The binder covered a protruding, leucine-rich loop and nearby charged side chains on its target, a PRC-barrel domain-containing protein from Streptomyces. All structures and outcomes here were predicted by computation, and none was tested in the laboratory.

Target sequence: MTAPRSDAPQRLTGLRVVDVHGTKVGTVQQVYRDDATNAPEWITVRTGLLGLKEPFVPLAGARRTGDELHVPHTRGTIRSAPRIDTTDHLDPSAETRLYDHYGIPRPGASGPG

Starting minibinder, 87 residues: SSEEEAERDVERWLKKNLEPDEYEIALRRVEAGEVNESEDEEDLDEEDKRDIRLYRKHRGYFARVLRRLAAEYRRKRKEAEEEEESQ

Folding the sequences together gives this model.
Amino acid sequence: MTAPRSDAPQRLTGLRVVDVHGTKVGTVQQVYRDDATNAPEWITVRTGLLGLKEPFVPLAGARRTGDELHVPHTRGTIRSAPRIDTTDHLDPSAETRLYDHYGIPRPGASGPG
Amino acid sequence: SSEEEAERDVERWLKKNLEPDEYEIALRRVEAGEVNESEDEEDLDEEDKRDIRLYRKHRGYFARVLRRLAAEYRRKRKEAEEEEESQ
């Protein structure tokens, strides 16, 4: 389970996403899970005035506090994440671009570093 | 005119913040009232505050400009398809 530590049900949709500096980023829209473990790995965050920007944000290092989900990335990093056009599935190439963007080593990956 | 200035400001913002294939979806959200214009000032940066003020100042123009931009995008795509078919 990679979800934030909490005794409450693991409903992430609708939480306010707050960046590493405490600045509001947006609201959790969708949760993408690892197929093998069914653990949440990514979220999309609806952001922007028209709610049309839905950057992917990794759940690694995220912490829930009440109705807020605190992520260890800046709002600027999140807003500049590569655009991924998907509905239900995050393919491996999209994941690789996202890991590269956030500077996160992919757990269990075995490739050039 | 002030109307022309409002449309110009709105169009500038929309083109800066949206891709052309997003105009139709944005229009639907504006028409449905799904605009993030609520503020929690302690959590917002200056860019967000500017965007919300722009929307509130020109509230009536977002749908109008989006309709025009979306129609222009559809026309351009139709023209591209017609060129492809005539080859």
């Amino acid at each position: 389970m990679t979800a934030p530590r909490s005794d409450a049900p693991q409903r992430l949709t609708g939480l306010r996403v707050v960046d590493v500096h405490g600045t509001k980023v947006g609201t959790v829209q969708q949760v993408y899970r690892d197929d093998a473990t069914n653990a949440p790995e990514w979220i999309t965050v609806r952001t922007g005035l028209l709610g049309l920007k839905e950057p992917f944000v990794p759940l690694a290092g995220a912490r829930r506090t009440g109705d807020e989900l605190h992520v260890p990335h800046t709002r600027g990093t999140i807003r500049s994440a590569p655009r991924i056009d998907t509905t239900d599935h995050l393919d491996p190439s999209a994941e690789t671009r996202l890991y590269d963007h956030y500077g996160i080593p992919r757990p269990g990956a075995s490739g050039p570093g | 005119s002030s109307e022309e200035e409002a449309e110009r400001d709105v169009e500038r913002w929309l083109k800066k913040n949206l891709e052309p294939d997003e105009y139709e979806i944005a229009l639907r959200r504006v028409e449905a009232g799904e605009v993030n214009e609520s503020e929690d000032e302690e959590d917002l940066d200056e860019e967000d505050k500017r965007d919300i003020r722009l929307y509130r100042k020109h509230r009536g123009y977002f749908a109008r400009v989006l309709r025009r931009l979306a129609a222009e995008y559809r026309r351009k795509r139709k023209e591209a398809e017609e060129e492809e078919e005539s080859q």

At the start, the binder gathered Trp13, Val35 and Tyr55 around target Leu49, and Leu18, Ile25 and Ala26 around target Leu52. Each candidate was compared with the baseline, the best design so far.

Candidate 1, p.Val35Phe + p.Asn36Leu + p.Asp40Glu, was inferior by the score. In the binder's loop, Val35 had rested against target Leu49 and Leu50, while Asn36 hydrogen-bonded to the backbone of target Gly48. No reliable binding pose emerged. Leucine cannot make that side-chain bond, and phenylalanine may have been too bulky.

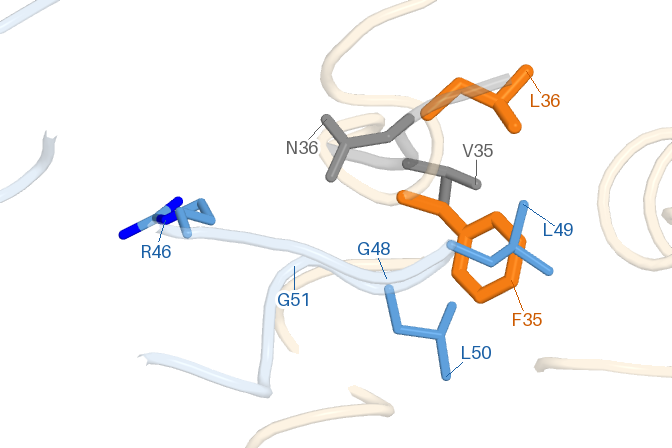
Binder p.Asn36Leu + p.Val35Phe overlaid on the baseline pose near target Gly48, Leu49 and Leu50, with old side chains gray, new ones orange and target residues blue. Dashes in these pictures mark polar contacts in a single prediction; the text follows the consensus of the predictions, so the two can differ.

The calculation disfavored candidate 2, p.Arg29Ser + p.Leu44Pro. From helix 2, binder Arg29 had reached the target to pair with Glu54, hydrogen-bond to the Gly51 backbone and lie against Leu52. Serine is probably too short for this, though proline could also have distorted the binder's loop. The binder's placement became uncertain.

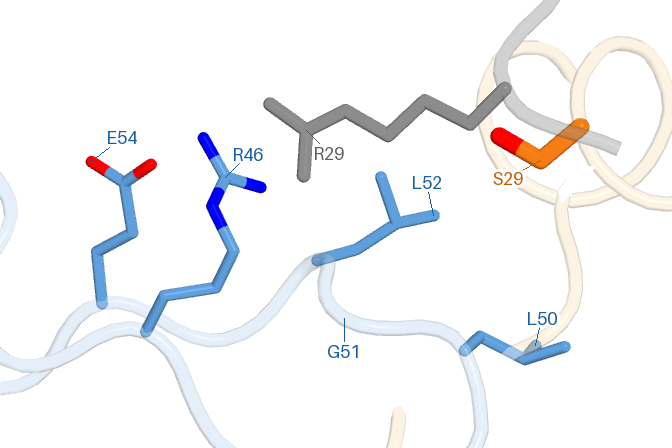
Binder p.Arg29Ser near target Gly51, Leu52 and Glu54.

With candidate 3, p.Glu22Asp + p.Arg29Leu, the modelled interface deteriorated. The pose was unresolved, but leucine lacks arginine's polar tip, and shortening binder Glu22 in helix 2 may have strained its salt bridge to target Arg83.

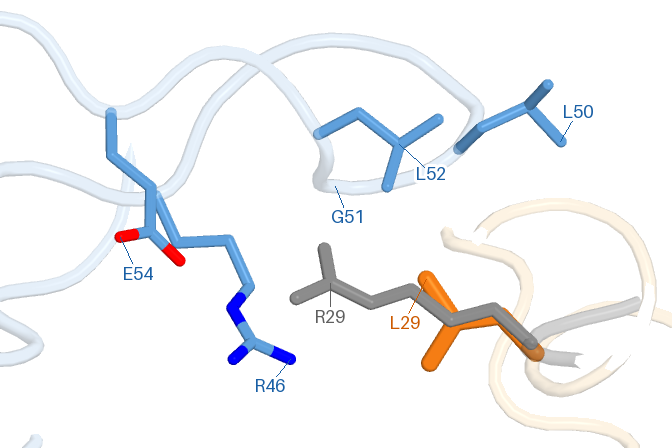
Binder p.Arg29Leu on the baseline pose, beside target Leu52 and Glu54.

Candidate 4, p.Arg29Glu + p.Asp40Asn, was disfavored. Binder Arg29 sat near the like charge of target Arg46, which an acid might suit, but glutamate could equally repel target Glu54. Binder Asp40 had no lasting contact to lose. No dependable complex was predicted.

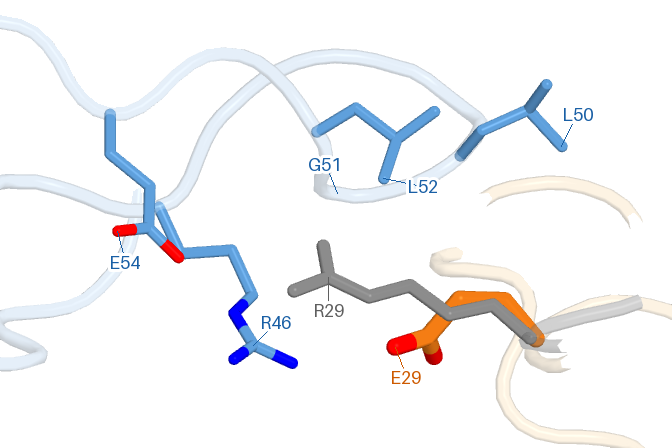
Binder p.Arg29Glu on the baseline pose, near target Arg46 and Glu54.

Candidate 5, p.Glu19Asp + p.Arg29Met, proved inferior by the score. Binder Glu19, in a loop, had only grazed target Arg83. Methionine resembles arginine's flexible stem without its charged end, a possible reason the binder could not be placed reliably.

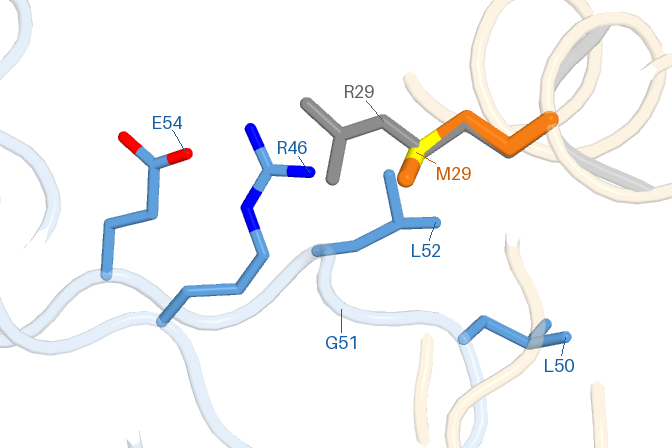
Binder p.Arg29Met on the baseline pose, by target Gly51, Leu52 and Glu54.

The modelled interface deteriorated in candidate 6, p.Glu37Lys + p.Asp48Pro. Binder Glu37 had merely brushed target Leu49, whereas binder Asp48 had formed salt bridges with target Arg75 and Arg79. Proline removed that charge and may have disturbed helix 3, and the resulting pose was doubtful.

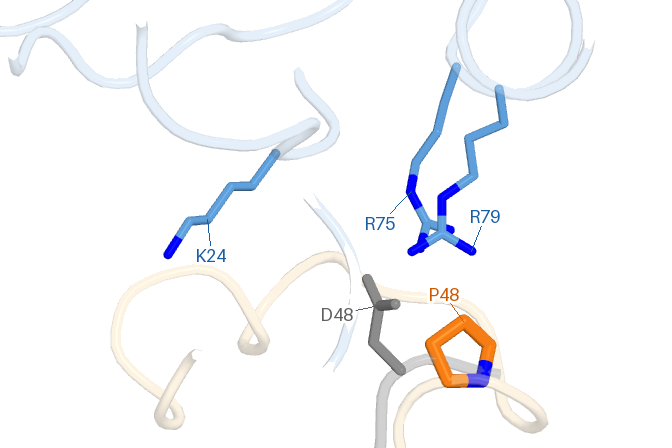
Binder p.Asp48Pro on the baseline pose, near target Arg75 and Arg79.

Candidate 7, p.Arg29Trp + p.Val30Trp + p.Asp48Trp, was disfavored by the calculation. Large rings replaced salt-bridging side chains and binder Val30, which lay at the edge of target Leu50. Crowding or lost charge pairing could explain why no convincing pose appeared.

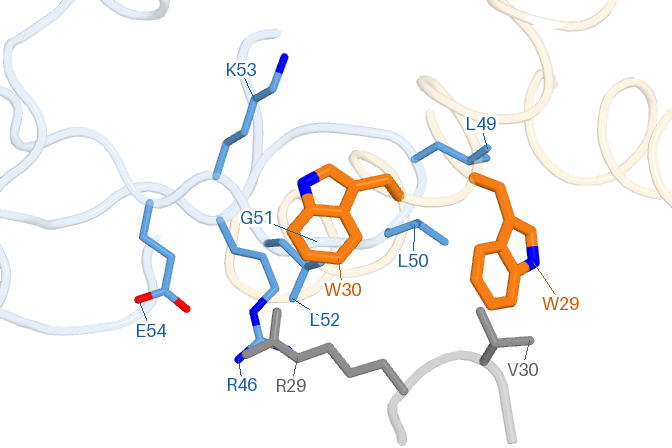
Binder p.Arg29Trp + p.Val30Trp on the baseline pose, around target Leu50, Leu52 and Glu54.

For candidate 8, p.Asn36Ser + p.Phe62Ile, the score was inferior. Serine may not reach the backbone of target Gly48 as binder Asn36 had. Binder Phe62 had no stable target contact but might have supported the fold from helix 3. The pose was too uncertain to tell.

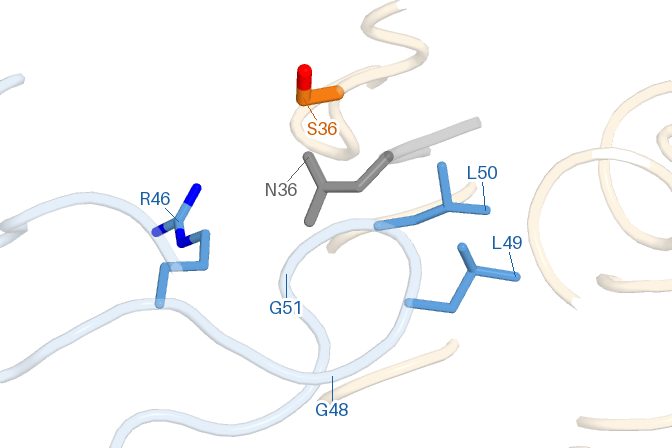
Binder p.Asn36Ser beside target Gly48 and Leu49.

Candidate 9, p.Arg29Trp + p.Asp51Tyr, was disfavored. In helix 3, binder Asp51 had fitted against target Leu49, where tyrosine may have lacked room. The charge of binder Arg29 was also gone, and no trustworthy pose was found.

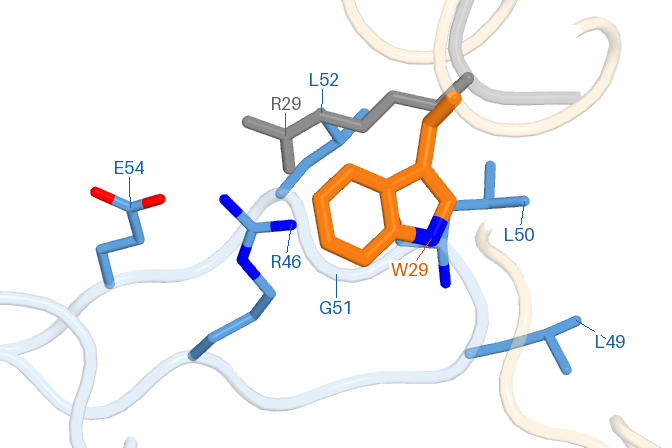
Binder p.Arg29Trp on the baseline pose, near target Leu49, Leu52 and Glu54.

In candidate 10, p.Arg29His + p.Glu37Gln + p.Asp45Lys, the modelled interface deteriorated. Histidine, shorter and mostly neutral, seemed a poor partner for target Glu54, and lysine added positive charge near target Arg75. Without a clear pose, both explanations remained inferences.

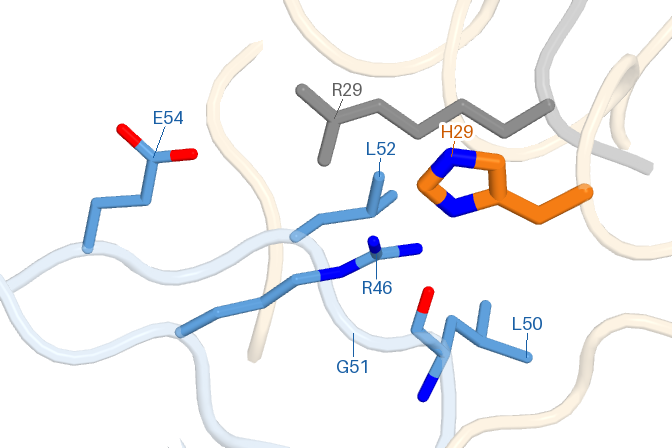
Binder p.Arg29His near target Arg46, Leu52 and Glu54.

Candidate 11, p.Asp40Leu + p.Asp45Ala, was far superior by the score and became the baseline. In the binder's loop, Ala45 settled against target Arg75, which aspartate had only skimmed, while position 40 still made no steady contact. Binder Glu41 gained salt bridges to target Arg16 and Lys24, although binder Asp48 lost its bridge to target Arg79. Removing the aspartates may have let the loop rearrange toward this basic patch, but neither mutation could be credited alone.

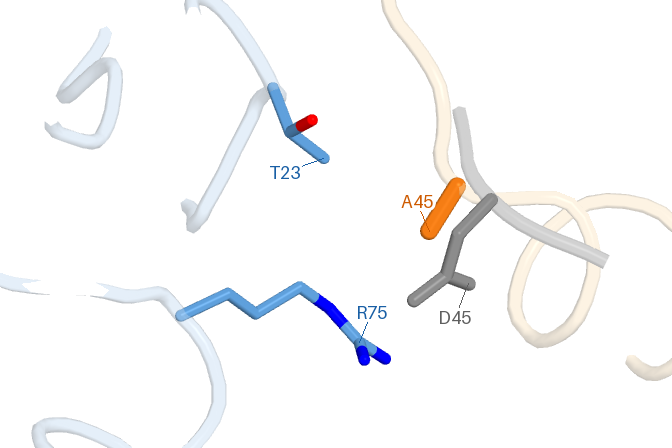
Binder p.Asp45Ala beside target Thr23 and Arg75.

The calculation strongly disfavored candidate 12, p.Trp13Leu + p.Asp43Asn. In helix 1, binder Trp13 had spanned target Leu49 and Leu50, but leucine reached only Leu49. Binder loop residue 43 traded a salt bridge with target Arg16 for hydrogen bonds to target Arg16 and Thr27, and its backbone pairing slid from target Lys24 to Gly26. Binder Ile25, Val35 and Asn36 also lost contacts with the leucine-rich loop. The new hydrogen bonds apparently could not repay the lost packing and charge.

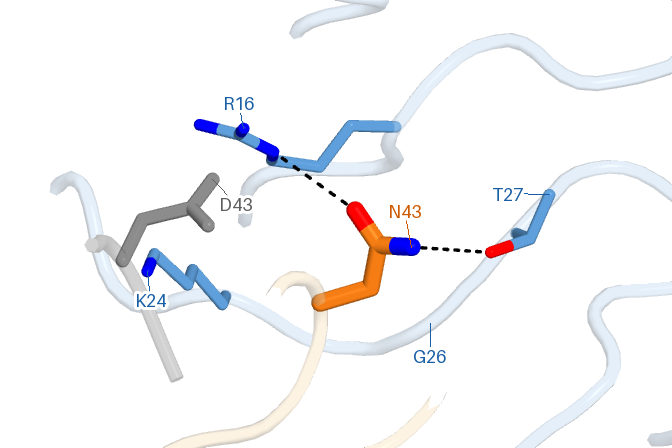
Binder p.Asp43Asn near target Arg16, Lys24, Gly26 and Thr27, with the old binder overlaid on the new pose.

With candidate 13, p.Leu14Ala + p.Ile25Lys + p.Glu79Ala, the modelled interface improved, and all three mutations were kept. Binder Lys25 lay against target Leu52 as isoleucine had, presumably using its hydrocarbon stem. Neither new alanine, in helices 1 and 3, steadily engaged the target. Binder Val30 gained packing with target Leu50, but binder Arg29 lost its bridge to target Glu54, and binder Asp51 eased off target Leu49. These mixed changes did not clearly explain the gain.

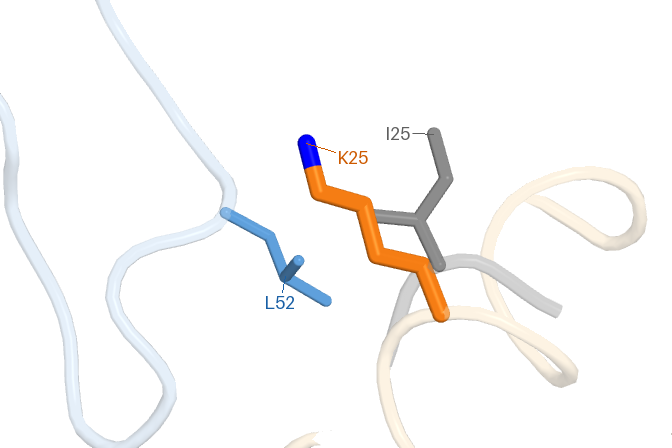
Binder p.Ile25Lys beside target Leu52.

Candidate 14, p.Val30Met + p.Asp43His + p.Asp48Ala, was far inferior by the score. It removed the binder aspartates paired with target Arg16 and Arg75 and lengthened the side chain against target Leu50. Any of these changes might explain the absence of a credible pose.

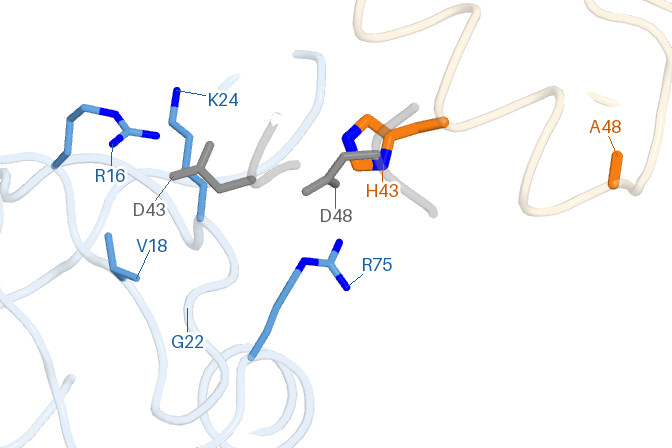
Binder p.Asp43His + p.Asp48Ala on the baseline pose, near target Arg16, Lys24 and Arg75.

In candidate 15, p.Glu19Asp + p.Arg29Met + p.Asp51His, the modelled interface deteriorated sharply. Binder Met29 still leaned on target Leu52 but lacked arginine's hydrogen bonds to the backbone of target Leu50 and Gly51. Binder His51, like the aspartate before it, just grazed target Leu49, and binder Glu41 lost its bridge to target Arg16. New salt bridges from binder Asp19 to target Lys53 and Arg83 seemingly did not compensate.

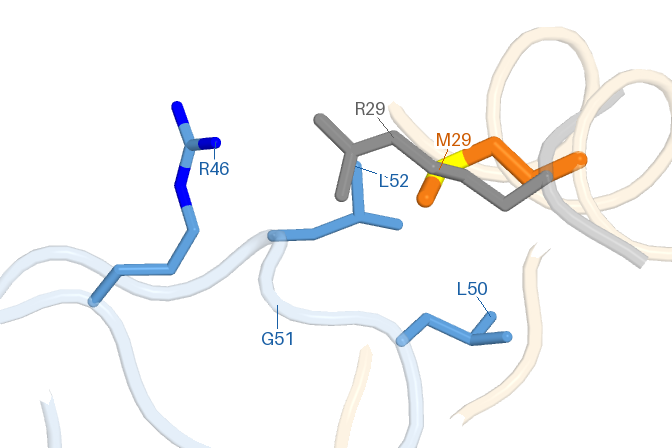
Binder p.Arg29Met near target Leu50, Gly51 and Leu52.

Candidate 16, p.Ala26Gly + p.Ser38Asn, was favored by the calculation and carried forward. Binder position 26, in helix 2, stayed in light contact with target Leu50 and Leu52, and loop position 38 still had no stable partner. Elsewhere, binder Glu42 gained a backbone hydrogen bond to target Arg16, and binder Asp51 returned to target Leu49. Binder Arg29 lost its bond to target Gly51, while binder Asp43 and Leu44 stopped packing against target Lys24. The benefit was probably indirect, and the contacts left its cause open.

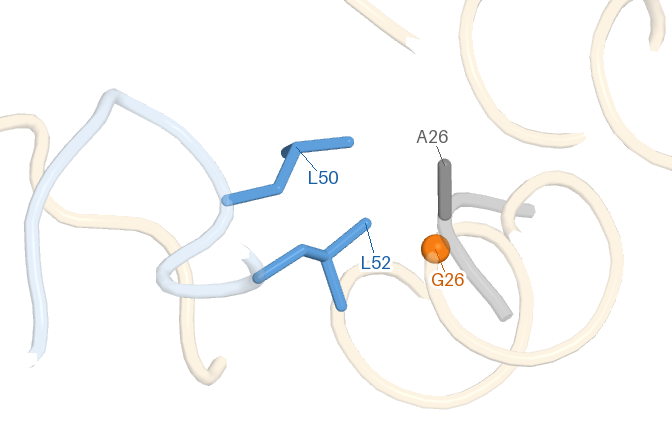
Binder p.Ala26Gly beside target Leu50 and Leu52.

Candidate 16 was the best design overall, far superior to the start by the score and with a confidently predicted interface. It carried p.Leu14Ala + p.Ile25Lys + p.Ala26Gly + p.Ser38Asn + p.Asp40Leu + p.Asp45Ala + p.Glu79Ala.

Final sequence: SSEEEAERDVERWAKKNLEPDEYEKGLRRVEAGEVNENELEEDLAEEDKRDIRLYRKHRGYFARVLRRLAAEYRRKRKAAEEEEESQ

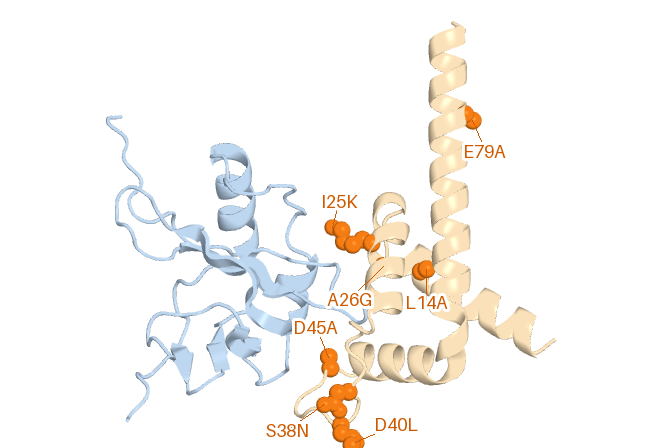
The whole final complex, with the target pale blue, the binder pale orange and side chains that differ from the start as orange spheres.

For this target, the predictions favored a nonpolar cradle around the leucine-rich loop: binder Trp13, Val30, Val35, Tyr55 and Phe62 around target Leu49 and Leu50, and binder Leu18 with the long side chains of Lys25 and Arg29 against target Leu52. They also favored hydrogen-bond donors for that loop's backbone, supplied by binder Asn36 and Arg29, whose salt bridge proved dispensable. Around this core, binder acids met target bases: Glu41 and Asp43 at the Arg16 and Lys24 patch, Glu47 and Asp48 at Arg75, Glu22 at Lys53, and Asp21 at Arg83. The binder's small Ala45 also fitted against target Arg75.

The predictions argued against replacing binder Arg29 or Asn36, shrinking Trp13, removing the charge of Asp43 or Asp48, and enlarging positions 30, 35 or 51, although each of these changes came only in combination with others. The favored candidates instead altered mostly peripheral positions and kept those anchoring side chains.